The starting design is a 63-residue minibinder that rests two helices against an Ig-like domain repeat protein from Methanobrevibacter, covering a patch of beta strands and the loops beside them. Every structure and binding outcome here is a computed prediction, with no affinity measurement behind it.

The target sequence, which may be just one domain of the protein: MSSNVITVISKIVENSDLVKYYRNDSQYVVRLVNDDGSYAGAGETVTFNINGVFYERTTNESGYAKLNINLQPGDYIITADYGGCKVSNNITVKSVLSANDLTMSYKDGSTFNANLVDGQGNPLANAVITFNINGVFYNRSTNSSGVAKLNINLMSGKYIITSSYNDCNIANTIQIN

The starting binder: YDDVSGMSPAARLRREMAQLALQVREYKRQGVPPENKANLLRVLKEYGKVSAEARRLYREFAA

This is the structural model for those sequences.
């Protein structure tokens, strides 16, 4: 078959959004394509920019360049640059530690609950969570479902509670009516 | 990393200060009820005996 096709080929391909847990080893990955449409070999330099910081990585023999994401929990935009060609993706770093805000009545027996998972999202049992509310620190261990609980016996009002596991810290609101 | 009972006093203070700093930041962002402001300032003053960061947070939060 004789035909003329002009295709504009992006030099950066196979990139996608990344959702990962804080401190796991998931990577943002791109692959490079040469001008002739073949995949790049080893040693090509890609510049990543995320959270205002630049990182250089080189491709492996299959043309993949990869960046470990070790940022605090949050939403980020990463940009990869190769030879002036740029692509962008969303990076979501999820905390391993999470909790819902609590609304309760004074002395109703409610607990504040914190959930803890490992780097794969499985419940992490028998880990110590440190809570701080009203200036006092409390230690509670997670159960088999990864939940640590703190009974709330404060006067009516609005409080900020913090929960901590390793270097992960979260804050929540407790409203006591 | 998960057993605070075996943690050194310095490491425990560092983790406690991280939680207090986050608490100050959230109260400032959301607004602080007067009674909670007074209580947290009292706590920060006590920590200020052993922590320069607590003294800084106290001044920041009191303003």
């Amino acid at each position: 078959m004789s035909s003329n096709v002009i295709t504009v080929i992006s030099k950066i391909v196979e990139n996608s959004d990344l959702v990962k847990y804080y401190r796991n080893d998931s990577q943002y990955v791109v692959r490079l394509v040469n001008d002739d449409g073949s995949y790049a070999g080893a040693g090509e330099t890609v510049t990543f920019n995320i959270n205002g910081v630049f990182y250089e990585r080189t491709t492996n023999e299959s043309g993949y360049a990869k960046l470990n994401i070790n940022l605090q929990p949050g939403d980020y935009i990463i940009t990869a640059d190769y030879g002036g060609c740029k692509v962008s993706n969303n990076i979501t770093v999820k905390s391993v530690l999470s909790a819902n805000d609590l609304t309760m009545s004074y002395k109703d027996g409610s607990t504040f609950n914190a959930n803890l998972v490992d780097g794969q999202g499985n419940p992490l049992a028998n880990a110590v969570i440190t809570f701080n509310i009203n200036g006092v620190f409390y230690n509670r261990s997670t159960n088999s479902s990864g939940v640590a609980k703190l009974n709330i016996n404060l006067m009516s009002g609005k409080y900020i509670i913090t929960s901590s596991y390793n270097d992960c810290n979260i804050a929540n609101t407790i409203q006591i009516n | 990393y998960d057993d605070v009972s075996g943690m050194s006093p310095a490491a425990r203070l560092r983790r406690e200060m991280a939680q207090l700093a986050l608490q100050v930041r959230e109260y400032k962002r959301q607004g602080v009820p007067p009674e909670n402001k007074a209580n947290l300032l009292r706590v920060l003053k006590e920590y200020g005996k052993v922590s320069a960061e607590a003294r800084r947070l106290y001044r920041e939060f009191a303003a």

Residues numbered above 100 belong to the target, and the rest to the binder. Helix 1 makes most of the contacts. Its Q19 hydrogen bonds to T130 and T162, Q23 and Y27 bond to the backbone of I160, and L22 lies across T162, N169, I170 and A171. Helix 2 reaches the target around N134, G135, K158 and Y159. The target's F137 meets both helices, through E16, Q19, L20 and Y47.

Each mutant is built on the parent, meaning the best design so far, and is compared with it.

The first mutant changes L to E at position 22. Our calculations indicate that this strongly disfavors complex formation. In the parent, leucine on helix 1 covers T162, N169, I170 and A171, while with glutamate the binder can no longer be placed reliably. A likely reason is that this spot wants a nonpolar side chain, and a carboxylate would give up its water with no positive partner in return.

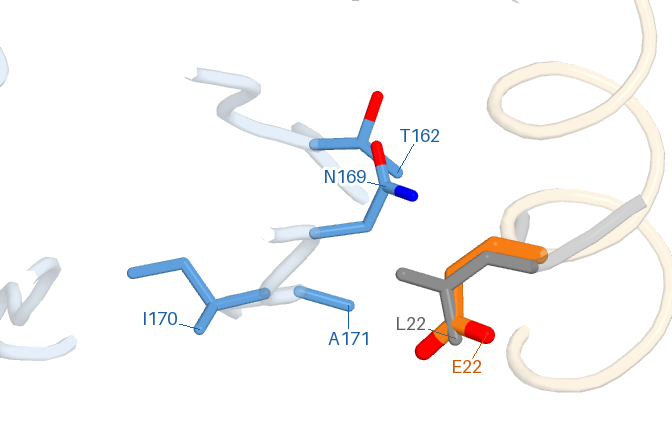
L to E at position 22 beside T162, N169, I170 and A171, with the old side chain in gray, the new one in orange and target residues in blue. In every panel, a dashed line is a polar contact in that particular model; the description keeps to bonds found in a majority of the models.

Over on helix 2, a mutant swaps N to Y at position 36. Per the model, this probably impairs recognition of the target. Asparagine touches Y159 and hydrogen bonds to the backbone of K158. Tyrosine keeps the Y159 contact but drops the bond, and its large ring seems to bring nothing that compensates.

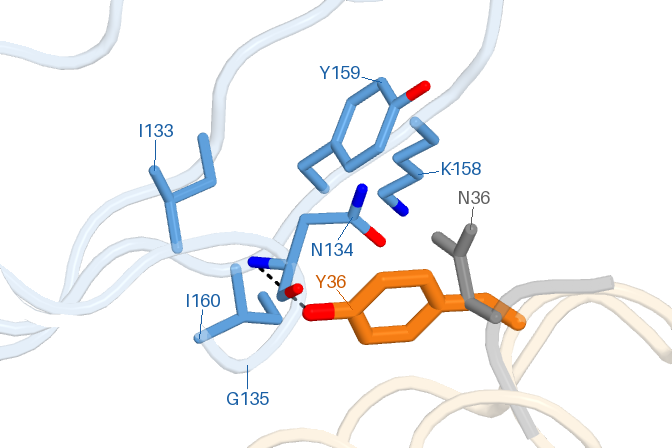
N to Y at position 36, with the target's N134, G135, K158 and Y159.

If V to L at position 4 is tested, it should come out about level with the parent. This valine sits in the binder's N-terminal loop and only grazes V128 and T130. The longer leucine rests more fully against V128, but a little extra contact from a loop at the rim apparently counts for little. The parent stays as it is.

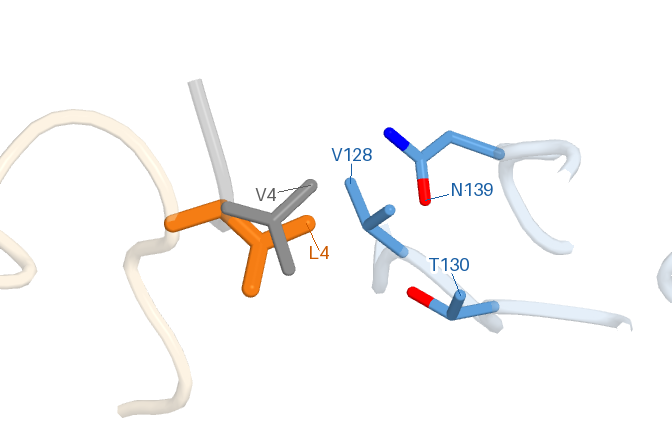
V to L at position 4, near V128, T130 and N139.

The next mutant pairs V to L at position 4 with R to N at position 15. The calculations indicate that the pair disfavors complex formation. L4 again meets V128, but where arginine leans against N166, the shorter asparagine hardly reaches it. Farther along helix 1, Q19 loses its bonds to the backbone of T130 and T162, and Q23 no longer lies against I160. Since L4 is neutral alone, suspicion falls on position 15.

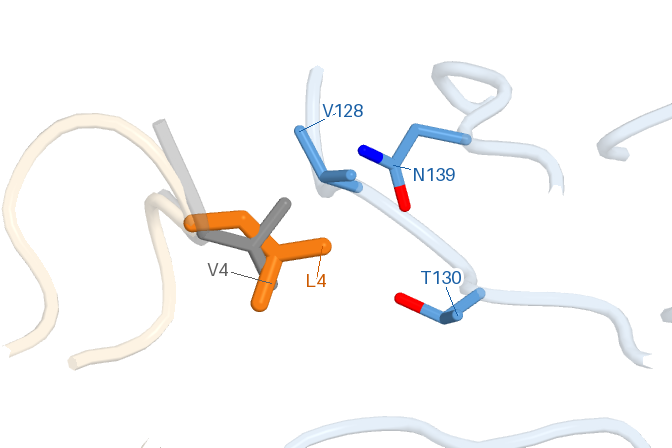
V to L at position 4 in the double mutant, with V128, T130 and N139.

Then comes R to N at position 15 by itself. According to the model, it probably weakens recognition. N15 just brushes N166 and N169, and the same Q19 and Q23 contacts disappear, although Q23 finds a new hydrogen bond to T162. This substitution is therefore enough to disturb its neighbors. Arginine's reach, and perhaps its greater liking for a helix, may help keep helix 1 seated.

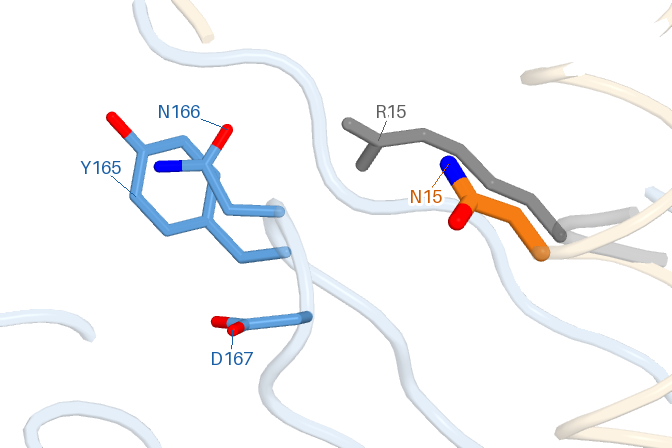
R to N at position 15, next to Y165, N166 and D167.

A mutant with D to N at position 2 and E to D at position 26 should finish behind the parent if tested. D2, in the N-terminal loop, has only a glancing contact with N166, whereas E26 on helix 1 lies against I160 and A171. The mutant has no dependable modelled arrangement, so the cause is uncertain. Aspartate keeps the charge at position 26 but is a carbon shorter, which could matter against nonpolar partners.

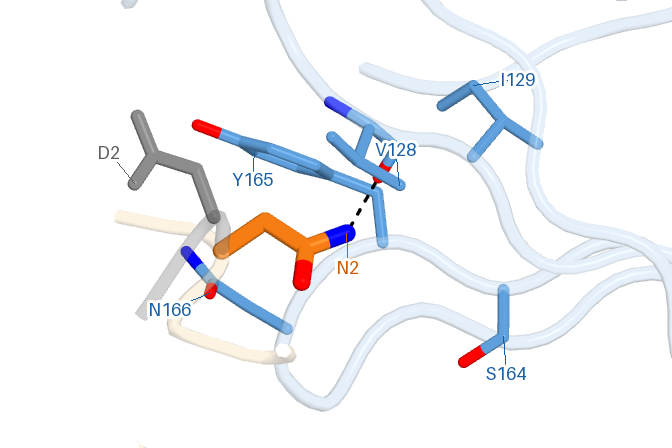
D to N at position 2, with V128, S164, Y165 and N166.

Next are L to F at position 20 and N to I at position 36. Our calculations indicate that together they favor complex formation. F20 keeps leucine's contact with F137, now ring against ring. I36 stays against Y159 without asparagine's bond to K158, and E26 slips off A171. Better nonpolar packing against the target's aromatic rings is a plausible explanation, though neither substitution can claim the credit alone. The K158 bond is evidently dispensable here, so tyrosine's earlier trouble may also involve its bulk. This mutant becomes the parent.

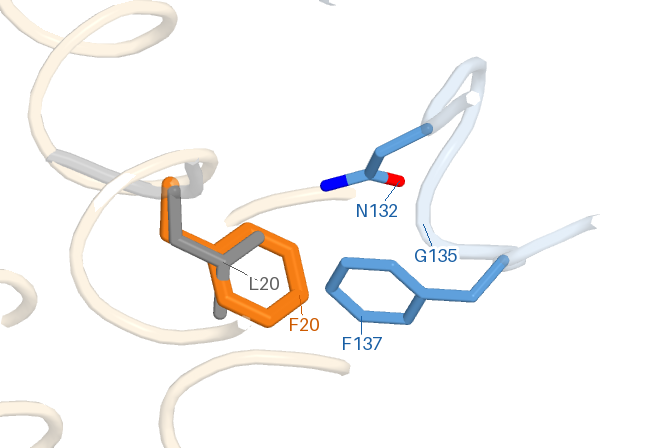
L to F at position 20, alongside N132, G135 and F137.

With Y to E at position 47, the model says recognition is probably badly impaired. Tyrosine reaches from helix 2 to F137, and glutamate makes no lasting contact with the target at all. A small charged group is a poor stand-in for an aromatic ring, and the swap likely leaves one side of F137 uncovered.

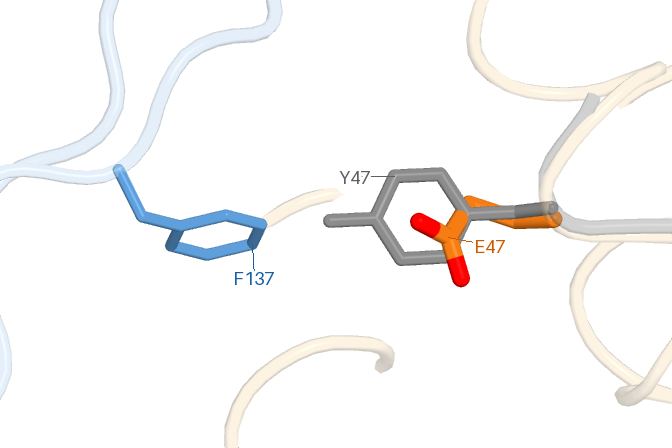
Y to E at position 47, with the target's F137.

Put to the test, E to V at position 26 should land far behind the parent. Glutamate lies against I160, and with valine the model cannot settle on how the partners fit together. A greasier residue might seem a natural match for isoleucine, but valine is short and branches close to the backbone. Taken with the aspartate mutant, this suggests that the position needs length, or a residue more at home in a helix.

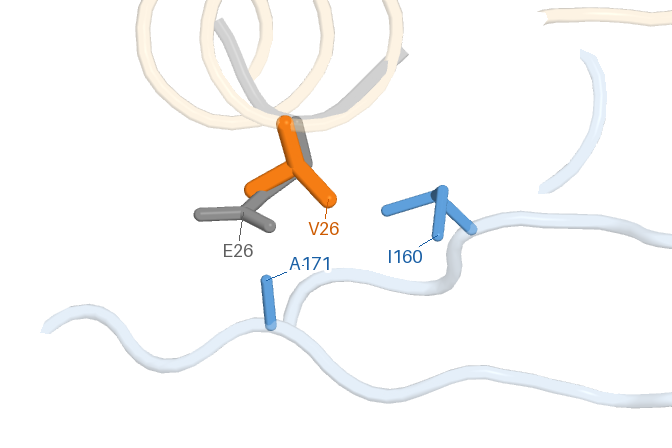
E to V at position 26, near I160 and A171.

For E to G at position 16, the calculations indicate that complex formation is heavily disfavored. E16 rests against F137, and the glycine mutant yields no trustworthy placement on the target. Glycine removes the side chain and makes the backbone more flexible, so it may both uncover F137 and loosen helix 1.

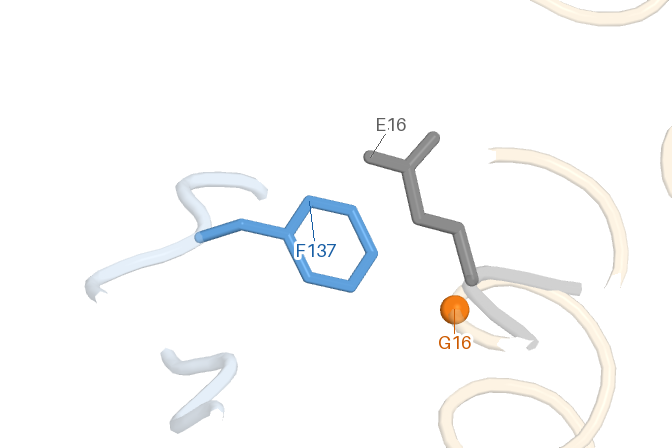
E to G at position 16 beside F137, with the mutant laid onto the parent's pose.

Another mutant combines D to N at position 2 with E to R at position 35. Per the model, the combination probably enhances recognition. Neither acidic residue holds a steady contact in the parent. Now N2 bonds to the backbone of V128 and touches Y165, while R35 extends from helix 2 to hydrogen bond with Y159 and the backbone of S156. Q19 loses a contact with N132, and Q23 its bond to I160. New bonds at opposite ends of the site seem to outweigh those losses, though their shares cannot be separated. Both substitutions carry forward.

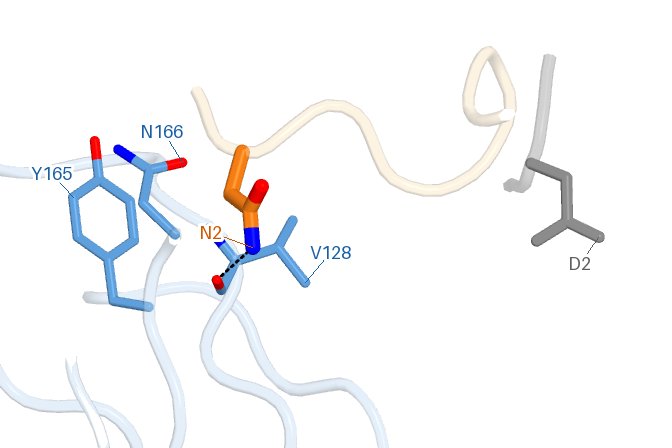
D to N at position 2 with V128, Y165 and N166, the old binder laid onto the new pose.

If P to D at position 33 is tested, it should come out ahead of the parent. Proline, in the loop between the helices, skims K158, and aspartate has no stable target contact, so direct contacts don't explain the gain. Elsewhere, F20 picks up G135 and Q23 regains its bond to the I160 backbone, while Q30 lets go of T173. The altered loop may allow the helices to settle a little differently. D33 joins the parent.

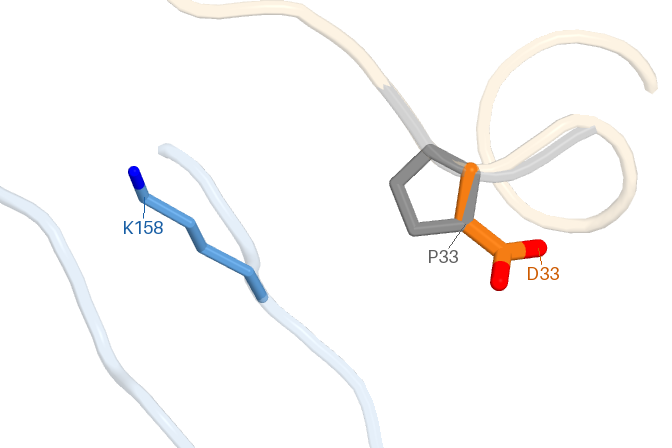
P to D at position 33, near the target's K158.

On helix 2, I to Y at position 36 arrives with L to D at position 40. Our calculations indicate that this sharply disfavors complex formation. Y36 touches G157 and Y159, just as isoleucine does. L40 is only in faint contact with G135, whereas D40 bonds to the backbone of N134 and G135. V32 and N39 also gain contacts, but R35 loses its bonds to S156 and Y159, and F20 leaves G135. The bulky ring, a partly buried charge or both could be responsible. New hydrogen bonds alone do not guarantee a better prediction.

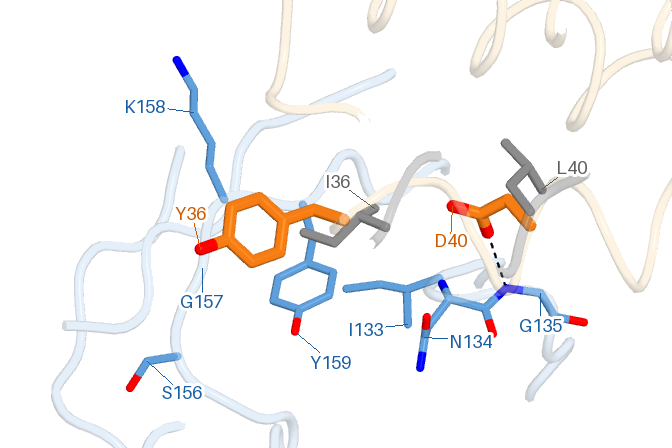
I to Y at position 36 and L to D at position 40, with N134, G135, G157 and Y159.

Changing Q to M at position 23 along with R to N at position 35 probably leaves recognition intact, per the model. Methionine trades glutamine's bonds to the backbone of N132 and I160 for packing against N132, I160 and T162. N35 falls out of contact with the target, and I36 comes away from G157. Either these hydrogen bonds are not essential, or methionine's packing makes up for their loss. The parent keeps Q23 and R35.

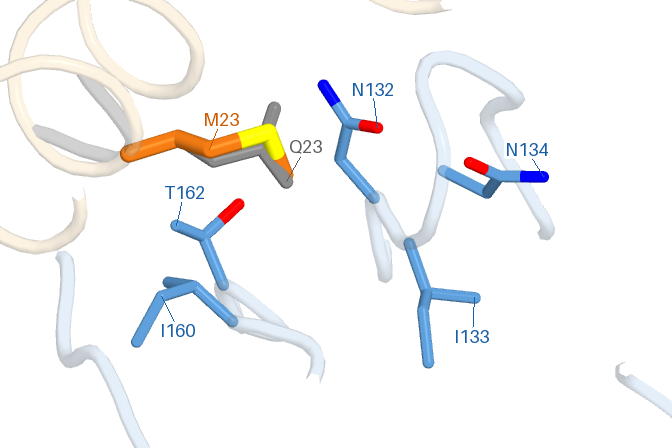
Q to M at position 23, among N132, I160 and T162.

A test of E to Q at position 16 should put it roughly even with the parent. Glutamine lies against F137 much as glutamate does, with the same length but no charge. Set beside the glycine result, this suggests that the body of the side chain matters more than its charge. E16 stays.

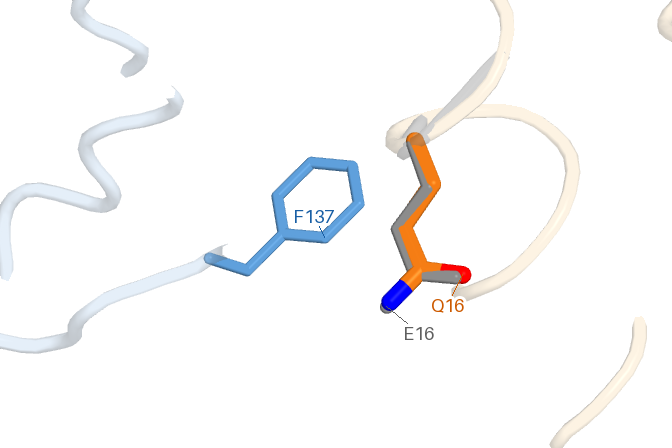
Position 16 changed from E to Q, beside F137.

Helix 1 then takes Q to N at position 19 and Q to F at position 30. The calculations indicate that this pair greatly disfavors complex formation. N19 still touches F137 and bonds to T162, S164 and N169, but it loses glutamine's bonds to the backbone of T130 and T162. F30 replaces a bond to K158 with packing against K158, I160 and T173. Meanwhile R15 shifts from N166 toward T130 and S164, F20 loses G135, and L22 loses A171. The shorter amide may pull the helix out of position, though F30 could share the blame.

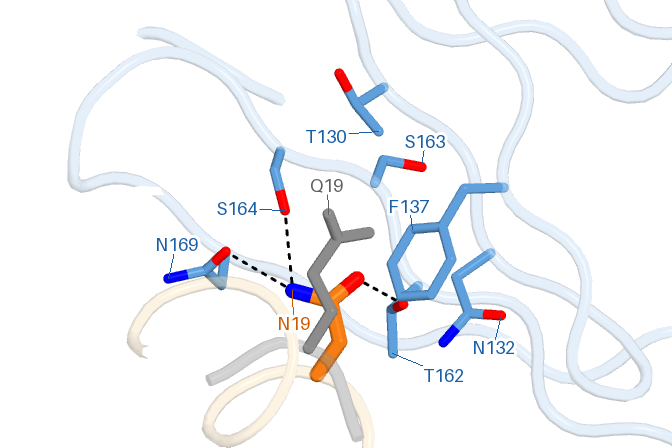
Q to N at position 19, with T130, F137, T162, S164 and N169.

As for L to F at position 22, the model says it probably impairs recognition. Leucine spans T162, N169, I170 and A171, but phenylalanine keeps only N169. Being nonpolar is apparently not enough, as the flat, rigid ring seems to fit this surface less well than leucine's branched tip. L22 stays.

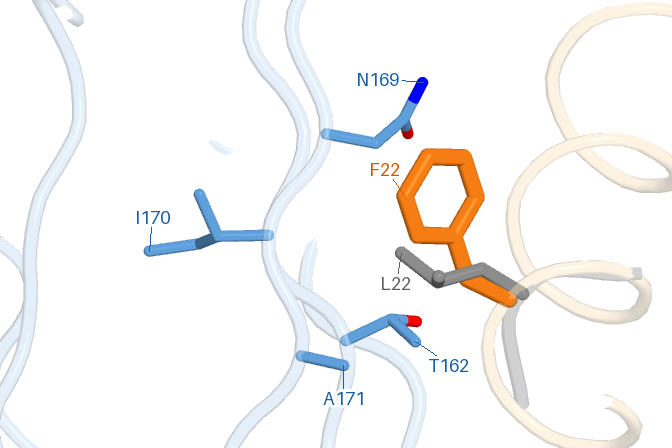
L to F at position 22, with T162, N169, I170 and A171.

The best design overall is the parent established by P to D at position 33. It carries N2, F20, D33, R35 and I36, and it is predicted to bind far better than the starting design, with a confidently modelled interface. N2's contacts do not persist in the final model, so its contribution remains uncertain.

The final sequence: YNDVSGMSPAARLRREMAQFALQVREYKRQGVDPRIKANLLRVLKEYGKVSAEARRLYREFAA

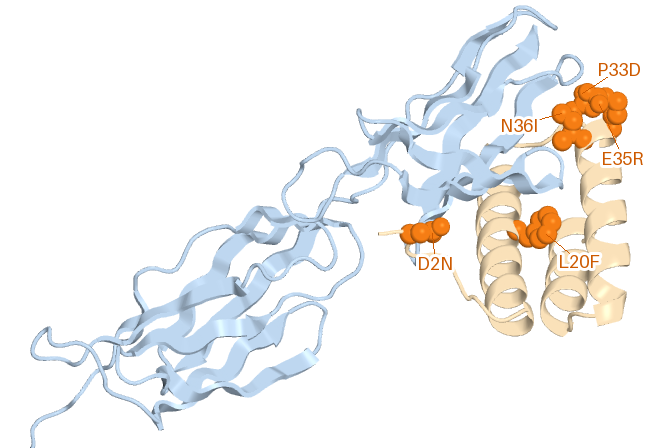
The whole final complex, with the target in pale blue, the binder in pale orange and the side chains that differ from the start as orange spheres.

For this target, the predictions favor a binder that surrounds F137, using an aromatic residue at position 47, a glutamate or glutamine at position 16, and phenylalanine at position 20, which arrives together with isoleucine at position 36 against Y159. Along helix 1, they favor leucine at position 22 and long side chains at positions 15, 19 and 26, with Q19 reaching the backbone of T130 and T162. Y27 bonds to the I160 backbone in both the starting and final designs, but is never varied.

There appears to be more freedom at positions 4, 23 and 35, although the best design uses R35 to reach S156 and Y159, and aspartate is preferred to proline in the loop at position 33. The predictions argue against glutamate in place of L22 or Y47, a large ring at position 22 or 36, and shortening the side chains at positions 15, 16, 19 and 26 that appear to hold helix 1 against the strands.